The target was a nitroreductase from Actinomycetes, possibly a single domain of the full protein.

Target sequence: MSDWNKGVIEEFRANEGRVGGPFQGAPMILIHHIGARTGTVRVSPLRYFPQDDGSMLIIASKGGAPDNPDWFHNIRANPRFEVAVGTEAFPVEAEVLTADERAAVWPAIVAEAPGFGEYEKKTDRVMPVLRLRRVG

The starting design, a 74-residue minibinder: SKEKLKEVDDDFEDVLEQLIPGYEKEALSAFLDKYKKKGLLTKKDVKELKKEIEKMPEVDFEEVKKKVKEKILN

The predicted pose of the binder on its target:
Amino acid sequence: MSDWNKGVIEEFRANEGRVGGPFQGAPMILIHHIGARTGTVRVSPLRYFPQDDGSMLIIASKGGAPDNPDWFHNIRANPRFEVAVGTEAFPVEAEVLTADERAAVWPAIVAEAPGFGEYEKKTDRVMPVLRLRRVG
Amino acid sequence: SKEKLKEVDDDFEDVLEQLIPGYEKEALSAFLDKYKKKGLLTKKDVKELKKEIEKMPEVDFEEVKKKVKEKILN
Repeated sequence: MSDWNKGVIEEFRANEGRVGGPFQGAPMILIHHIGARTGTVRVSPLRYFPQDDGSMLIIASKGGAPDNPDWFHNIRANPRFEVAVGTEAFPVEAEVLTADERAAVWPAIVAEAPGFGEYEKKTDRVMPVLRLRRVG
Repeated sequence: SKEKLKEVDDDFEDVLEQLIPGYEKEALSAFLDKYKKKGLLTKKDVKELKKEIEKMPEVDFEEVKKKVKEKILN
């Protein structure tokens, strides 16, 4: 885990799930994803989009890079994992949105967080959107 | 050395994995400070790179990575 990630995670944990600076007020999630080849748990801080039904959306953007992030592949291999939001930690199950489901939510995501639209311009890859649902 | 360049590659890859829009300059600044502390970059190099990053209307991670690697290679 890089020093940058450690700093973001420490801030998240010290401030009831909030990360300041340019992301002040943005909903943040820690995903505890399981390495598909190693079985080792990795922790990644992401911005998420809460949904009216209580599910949460995350985006495999990787800054607009041409390939999907490793955490996407890890989640595909092990779709049940722990997350932290605010002061809570709980298990979720992830699913990749279908093309129709993605099209229904993407305009609202970009309207709220235009930076994802800028990432979209950098790549021909359709950046996957995943829905996380609390289990148990 | 080759191990130092690999460390740079690995660090930039880790940031891209979970990059949050609008956090690009802060992430890069943290790397430059780390590399200064480790002696991979001089104080002058870091100051110059930070000025370049501040002038970017959109942060170009590949360009910054390339410049960091160039300064590490004598």

The site took in the target's N-terminal segment from Ser2 to Val8, a loop carrying Pro22 and Phe23, and strand residues including Pro45 and Arg47. It also included Lys62, the stretch from Pro69 to Trp71, and a helical surface formed by Gly115, Phe116, Tyr119 and Lys122. No binding measurements were involved, and every structure and outcome here is a prediction. Each step tested one mutation against the working design, meaning the best variant up to that point.

Step 1, K34M, gave a large predicted gain in binding. Lys34, in the binder's second helix, had only grazed the target's Asp3, whereas methionine rested against both Asp3 and Trp4. A flexible, nonpolar side chain plausibly suited the tryptophan ring better than a charged one. Other contacts shifted too, so the gain may not have been purely local. The binder's Asp11 acquired hydrogen bonds to the target backbone at Asp3 and Trp4, while its Glu17 lost several contacts, including a salt bridge to the target's Lys62. K34M entered the working design.

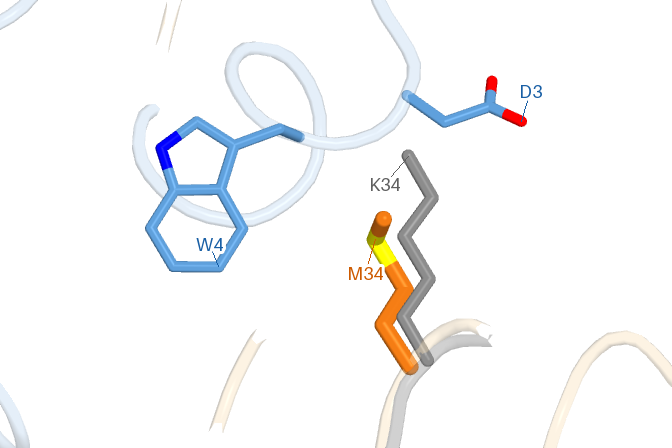
K34M beside target Asp3 and Trp4, with the old binder laid onto the new pose, the old side chain in gray, the new one in orange and target residues in blue. In every panel, a dashed line is a polar contact in that particular model; only those that persist from model to model count as bonds in the text.

In step 2, D10T left predicted binding essentially unchanged. Asp10, in the binder's first helix, had made only glancing contact with the target's Ser2. Threonine sat more snugly against that serine, but the closer fit brought no evident benefit, and Asp10 stayed.

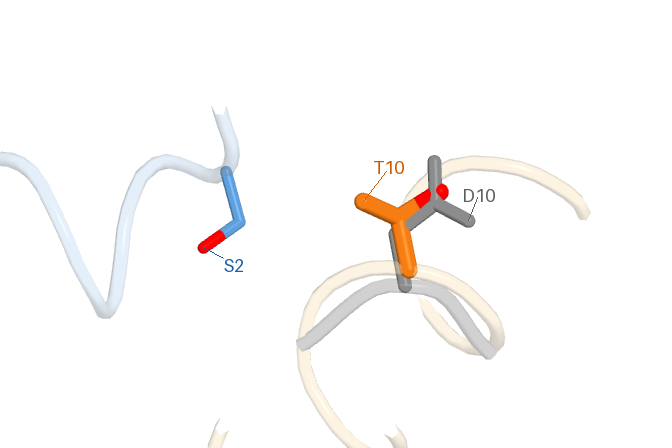
D10T beside target Ser2.

Step 3 tested A30N, which reduced predicted binding. Ala30, in the binder's second helix, lay against the target's Trp4, and asparagine did the same, so the contacts offered no clear explanation. A polar amide may have been a poorer neighbor for the ring, and asparagine is generally less favorable in a helix than alanine. The mutation was dropped.

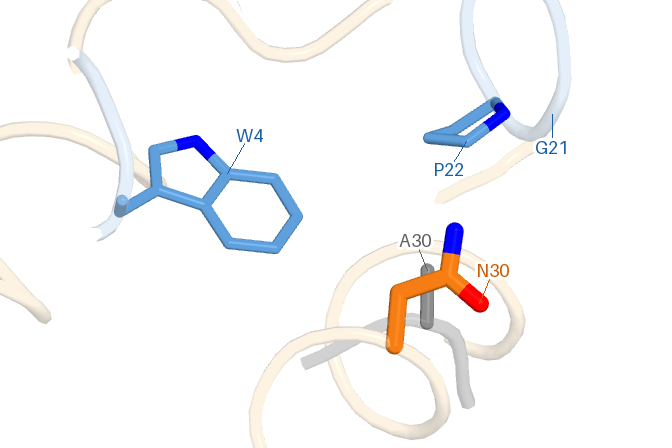
A30N with target Trp4, Gly21 and Pro22.

With E24Y, step 4 produced a large predicted loss. Glu24, at the start of the binder's second helix, had formed a hydrogen bond with the target's Tyr119. The new tyrosine leaned on the target's Tyr119 and Lys122 but made its hydrogen bond to Lys122 instead. The added contact apparently could not replace the pairing of a carboxylate with Tyr119, and Glu24 was retained.

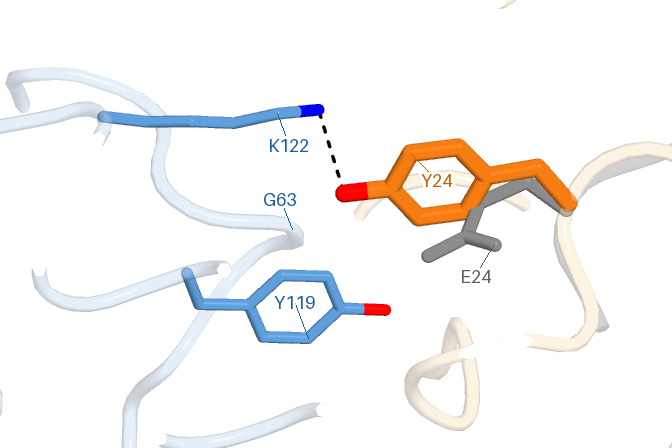
E24Y with target Gly63, Tyr119 and Lys122.

Step 5, D11K, sharply reduced predicted binding. From the first helix, the binder's Asp11 had touched the target's Trp4 and hydrogen-bonded to the backbone of Asp3 and Trp4. Lysine lost these interactions and merely brushed the target's Met1. Backbone NH groups at the start of a helix are good partners for a carboxylate, and lysine's ammonium group cannot accept their hydrogen bonds, which probably explains the loss. Aspartate was kept.

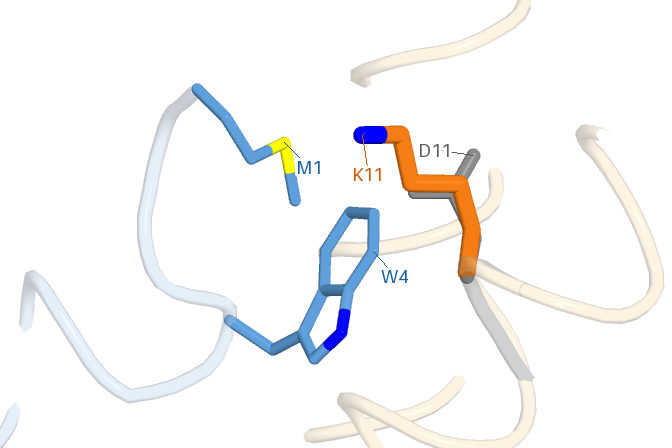
D11K near target Met1 and Trp4, with the old binder laid onto the new pose.

In step 6, I20D brought a large predicted loss. Ile20, in the loop between the binder's first two helices, had nestled against the target's Phe23 and Arg47. Aspartate formed a salt bridge with Arg47 but gave up Phe23. Nonpolar contact here seemed to be worth more than an ion pair, which carries the cost of stripping water from both charges. Isoleucine remained.

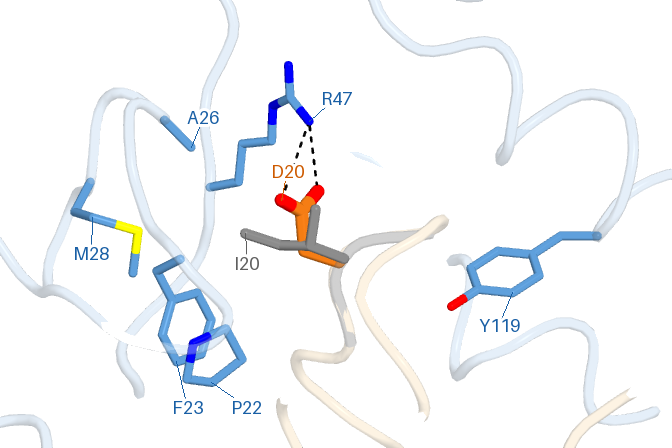
I20D among target Pro22, Phe23, Ala26, Met28, Arg47 and Tyr119.

Step 7 introduced P21D, and predicted binding was greatly reduced. The binder's loop residue Pro21 had fitted against the target's Gly115, Phe116 and Tyr119. Aspartate instead contacted the target's Ala113 and hydrogen-bonded to the backbone of Gly115. Losing the aromatic partners, and perhaps the rigidity that proline lends a loop, likely outweighed the new bond. The mutation was set aside.

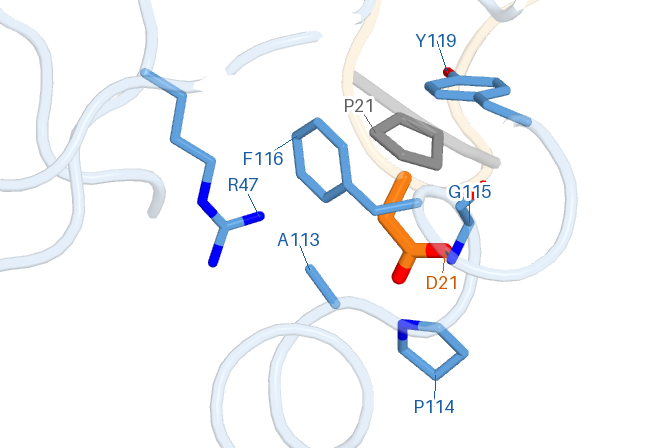
P21D with target Ala113, Gly115, Phe116, Tyr119 and nearby residues.

Step 8, Y23T, improved predicted binding. Both tyrosine and threonine at this binder loop position lay against the target's Pro22, and the only other change was that the binder's Glu24 no longer packed closely with the target's Tyr119. The contacts therefore did not explain the gain, though a small polar residue may have been easier to accommodate than an aromatic ring. The working design became K34M+Y23T.

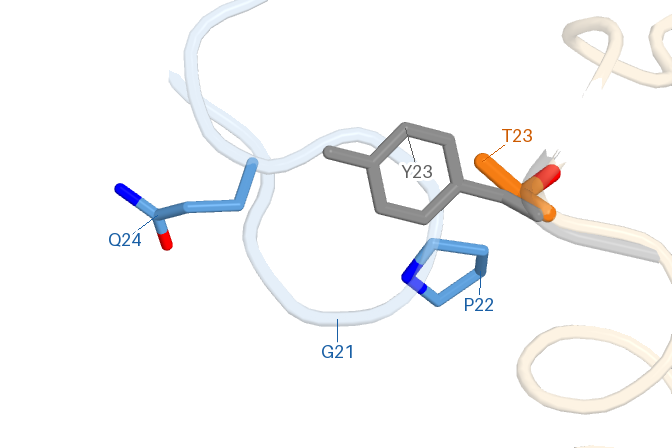
Y23T beside target Gly21, Pro22 and Gln24.

In step 9, E24F caused a large predicted loss and was rejected. Phenylalanine could not make the hydrogen bond from the binder's Glu24 to the target's Tyr119, and it scarcely reached that residue or the target's Gly63. Both aromatic replacements had now removed this bond and fared badly, supporting the inference that it mattered.

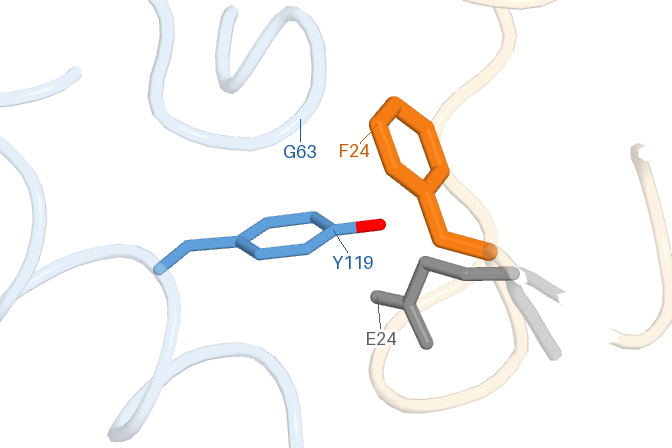
E24F with target Gly63 and Tyr119.

Step 10, D10S, made no appreciable difference to predicted binding. Like aspartate, serine only skimmed the target's Ser2. Together with the threonine result, this suggested that binder position 10 was peripheral and tolerated small polar residues, charged or not. The working design stayed as it was.

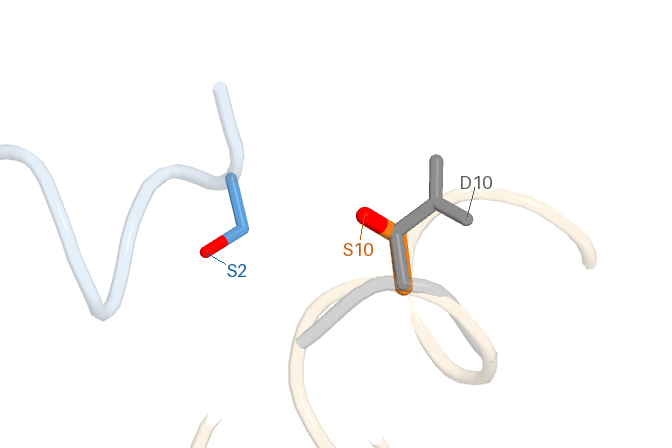
D10S beside target Ser2.

T23I, in step 11, gave a predicted loss. Isoleucine kept threonine's contact with the target's Pro22 and added one with Phe23, while the binder's Leu19 and Ile20 also gained contacts. The loss had no obvious source in these changes, but it showed that more hydrophobic contact need not improve a design. Threonine was retained.

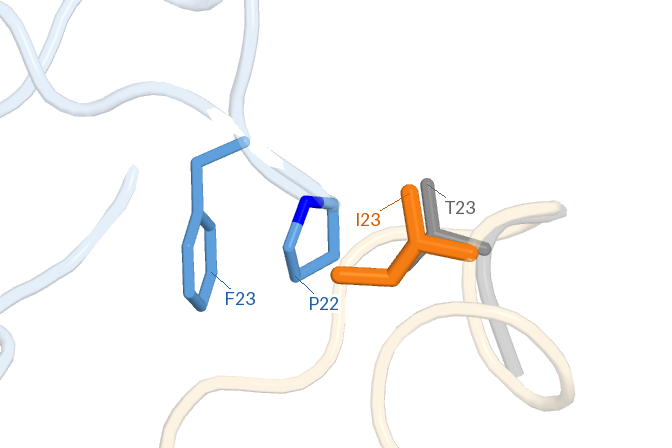
T23I beside target Pro22 and Phe23.

Step 12 tested D14N, and predicted binding was reduced. Asp14, in the binder's first helix, had hydrogen-bonded to the target's Ser2 and Asn5. Asparagine preserved both bonds but fitted less closely against Ser2, and the binder's Gln18 lost its hydrogen bond to the target's Trp4. Although the binder's Asp11 gained a bond to that same serine, the surrounding polar network appeared to prefer a carboxylate at position 14, and aspartate stayed.

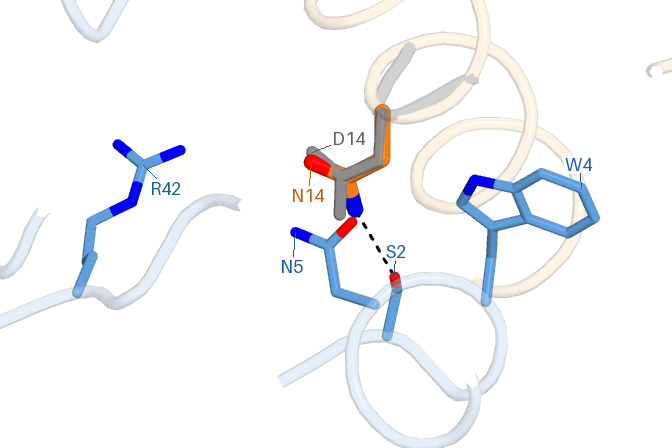
D14N with target Ser2, Trp4, Asn5 and Arg42.

In step 13, T23K left predicted binding about the same. Lysine touched the target's Pro22 just as threonine had, and it was not adopted. Since this long residue was tolerated while tyrosine and isoleucine did less well, polarity may have mattered more than size at binder position 23.

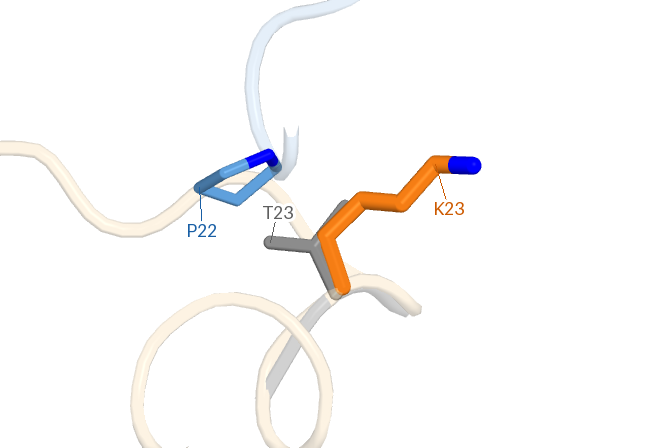
T23K beside target Pro22.

Step 14, D11R, resulted in a large predicted loss. Arginine lay against the target's Ser2 and forfeited the backbone hydrogen bonds to Asp3 and Trp4. The binder's Asp14 and Gln18 also lost hydrogen bonds, to the target's Asn5 and Trp4 respectively. Removing a negative charge from beside the target's Asp3 might have looked helpful, but as with lysine, the missing hydrogen bond acceptor seemed to count for much more. Aspartate was again kept.

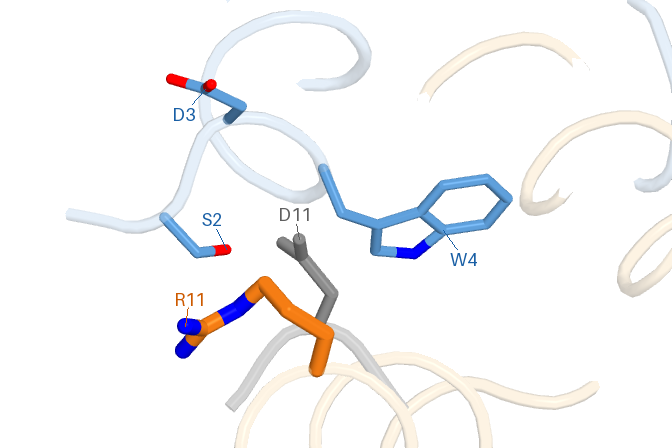
D11R with target Ser2, Asp3 and Trp4.

In step 15, M34K reduced predicted binding. The restored lysine now made a salt bridge to the target's Asp3 and a hydrogen bond to its backbone, but it lacked methionine's contact with Trp4. In agreement with step 1, covering the tryptophan appeared more valuable than pairing with the neighboring charge. Methionine remained in the working design.

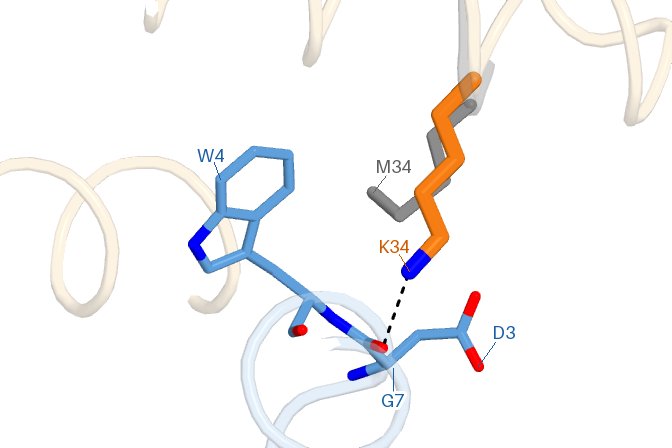
M34K with target Asp3, Trp4 and Gly7.

Step 16 introduced P21R, with a large predicted loss. Arginine reached the target's Gly115, Glu118 and Tyr119, and its backbone hydrogen-bonded to Tyr119, but contact with Phe116 disappeared. The binder's Glu17 also lost its hold on the target's Trp71. Both replacements for proline had thus given up the target's Phe116, suggesting that the compact, nonpolar ring suited this surface. Proline stayed.

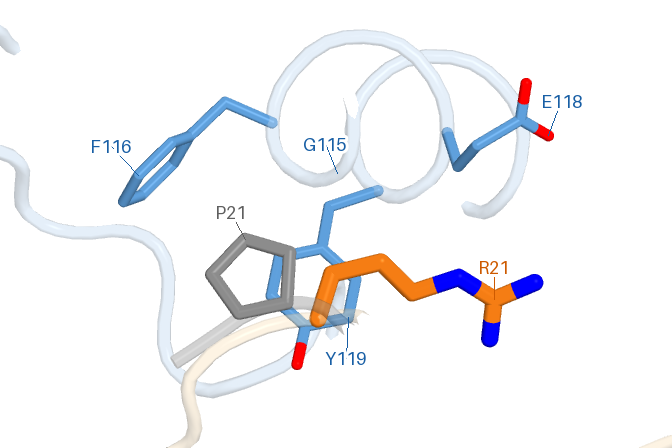
P21R with target Gly115, Phe116, Glu118 and Tyr119.

F31L, in step 17, yielded a predicted gain. Phenylalanine and leucine both met the target's Trp4 from the binder's second helix, so the contacts alone gave no reason for the difference. The smaller aliphatic side chain may have fitted more comfortably beside the tryptophan. The mutation was carried forward.

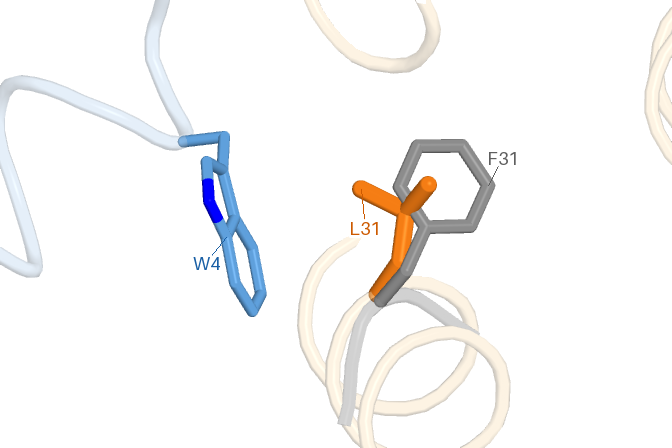
F31L beside target Trp4.

Step 18, E58H, left predicted binding effectively unchanged. Glu58, in a binder loop, had been at the edge of contact with the target's Lys122, and histidine made no consistent contact with the target. The position seemed to contribute little, and glutamate was retained.

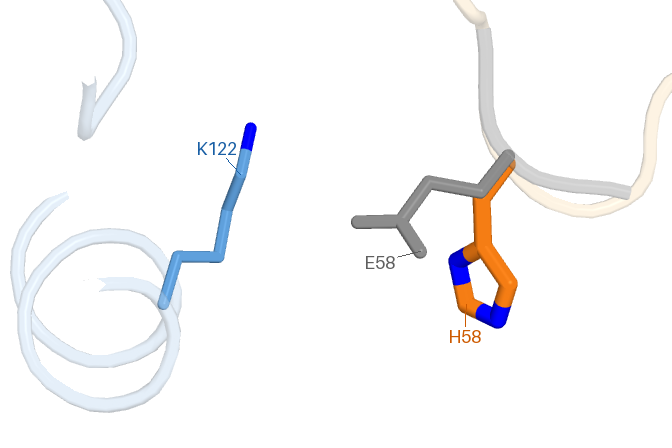
E58H with target Lys122.

The best design overall was Y23T+F31L+K34M, a large predicted gain over the start, and its interface was modelled with confidence.

Its sequence: SKEKLKEVDDDFEDVLEQLIPGTEKEALSALLDMYKKKGLLTKKDVKELKKEIEKMPEVDFEEVKKKVKEKILN

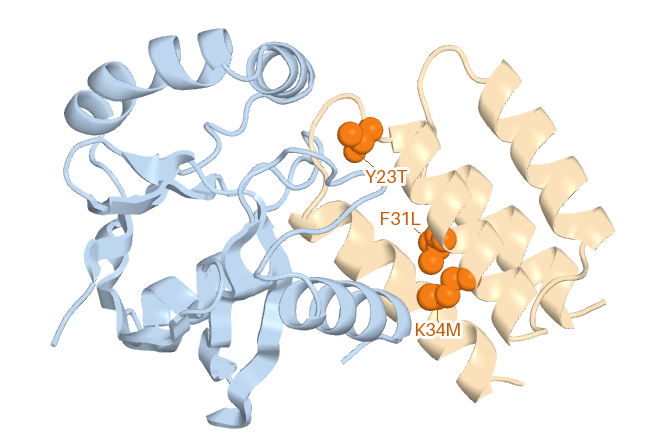
The whole final complex, with the target in pale blue, the binder in pale orange and the side chains that differ from the start as orange spheres.

Taken together, the predictions favored a binder that engaged the target's N-terminal segment in two ways. Nonpolar side chains from the binder's second helix, namely Ala30, Leu31 and Met34, gathered around the target's Trp4. From the first helix, the binder's Asp11 bonded to the target backbone at Asp3 and Trp4, and its Asp14 to the target's Ser2 and Asn5. Further along the site, the predictions favored the binder's hydrophobic Ile20 against the target's Phe23 and Arg47, its Pro21 against the target's Gly115, Phe116 and Tyr119, and its Glu24 as a hydrogen bond partner for that tyrosine. Binder position 23 did best with threonine or lysine, while positions 10 and 58 were indifferent to the mutations tried.

The predictions most strongly disfavored a positive charge at binder position 11, charged replacements at 20 or 21, and aromatic rings at 24. They also weighed against lysine at 34, asparagine at 14 or 30, tyrosine or isoleucine at 23, and phenylalanine at 31. Against this target, a new salt bridge or hydrogen bond was not predicted to repay the loss of nonpolar contact with the target's Trp4, Phe23 or Phe116.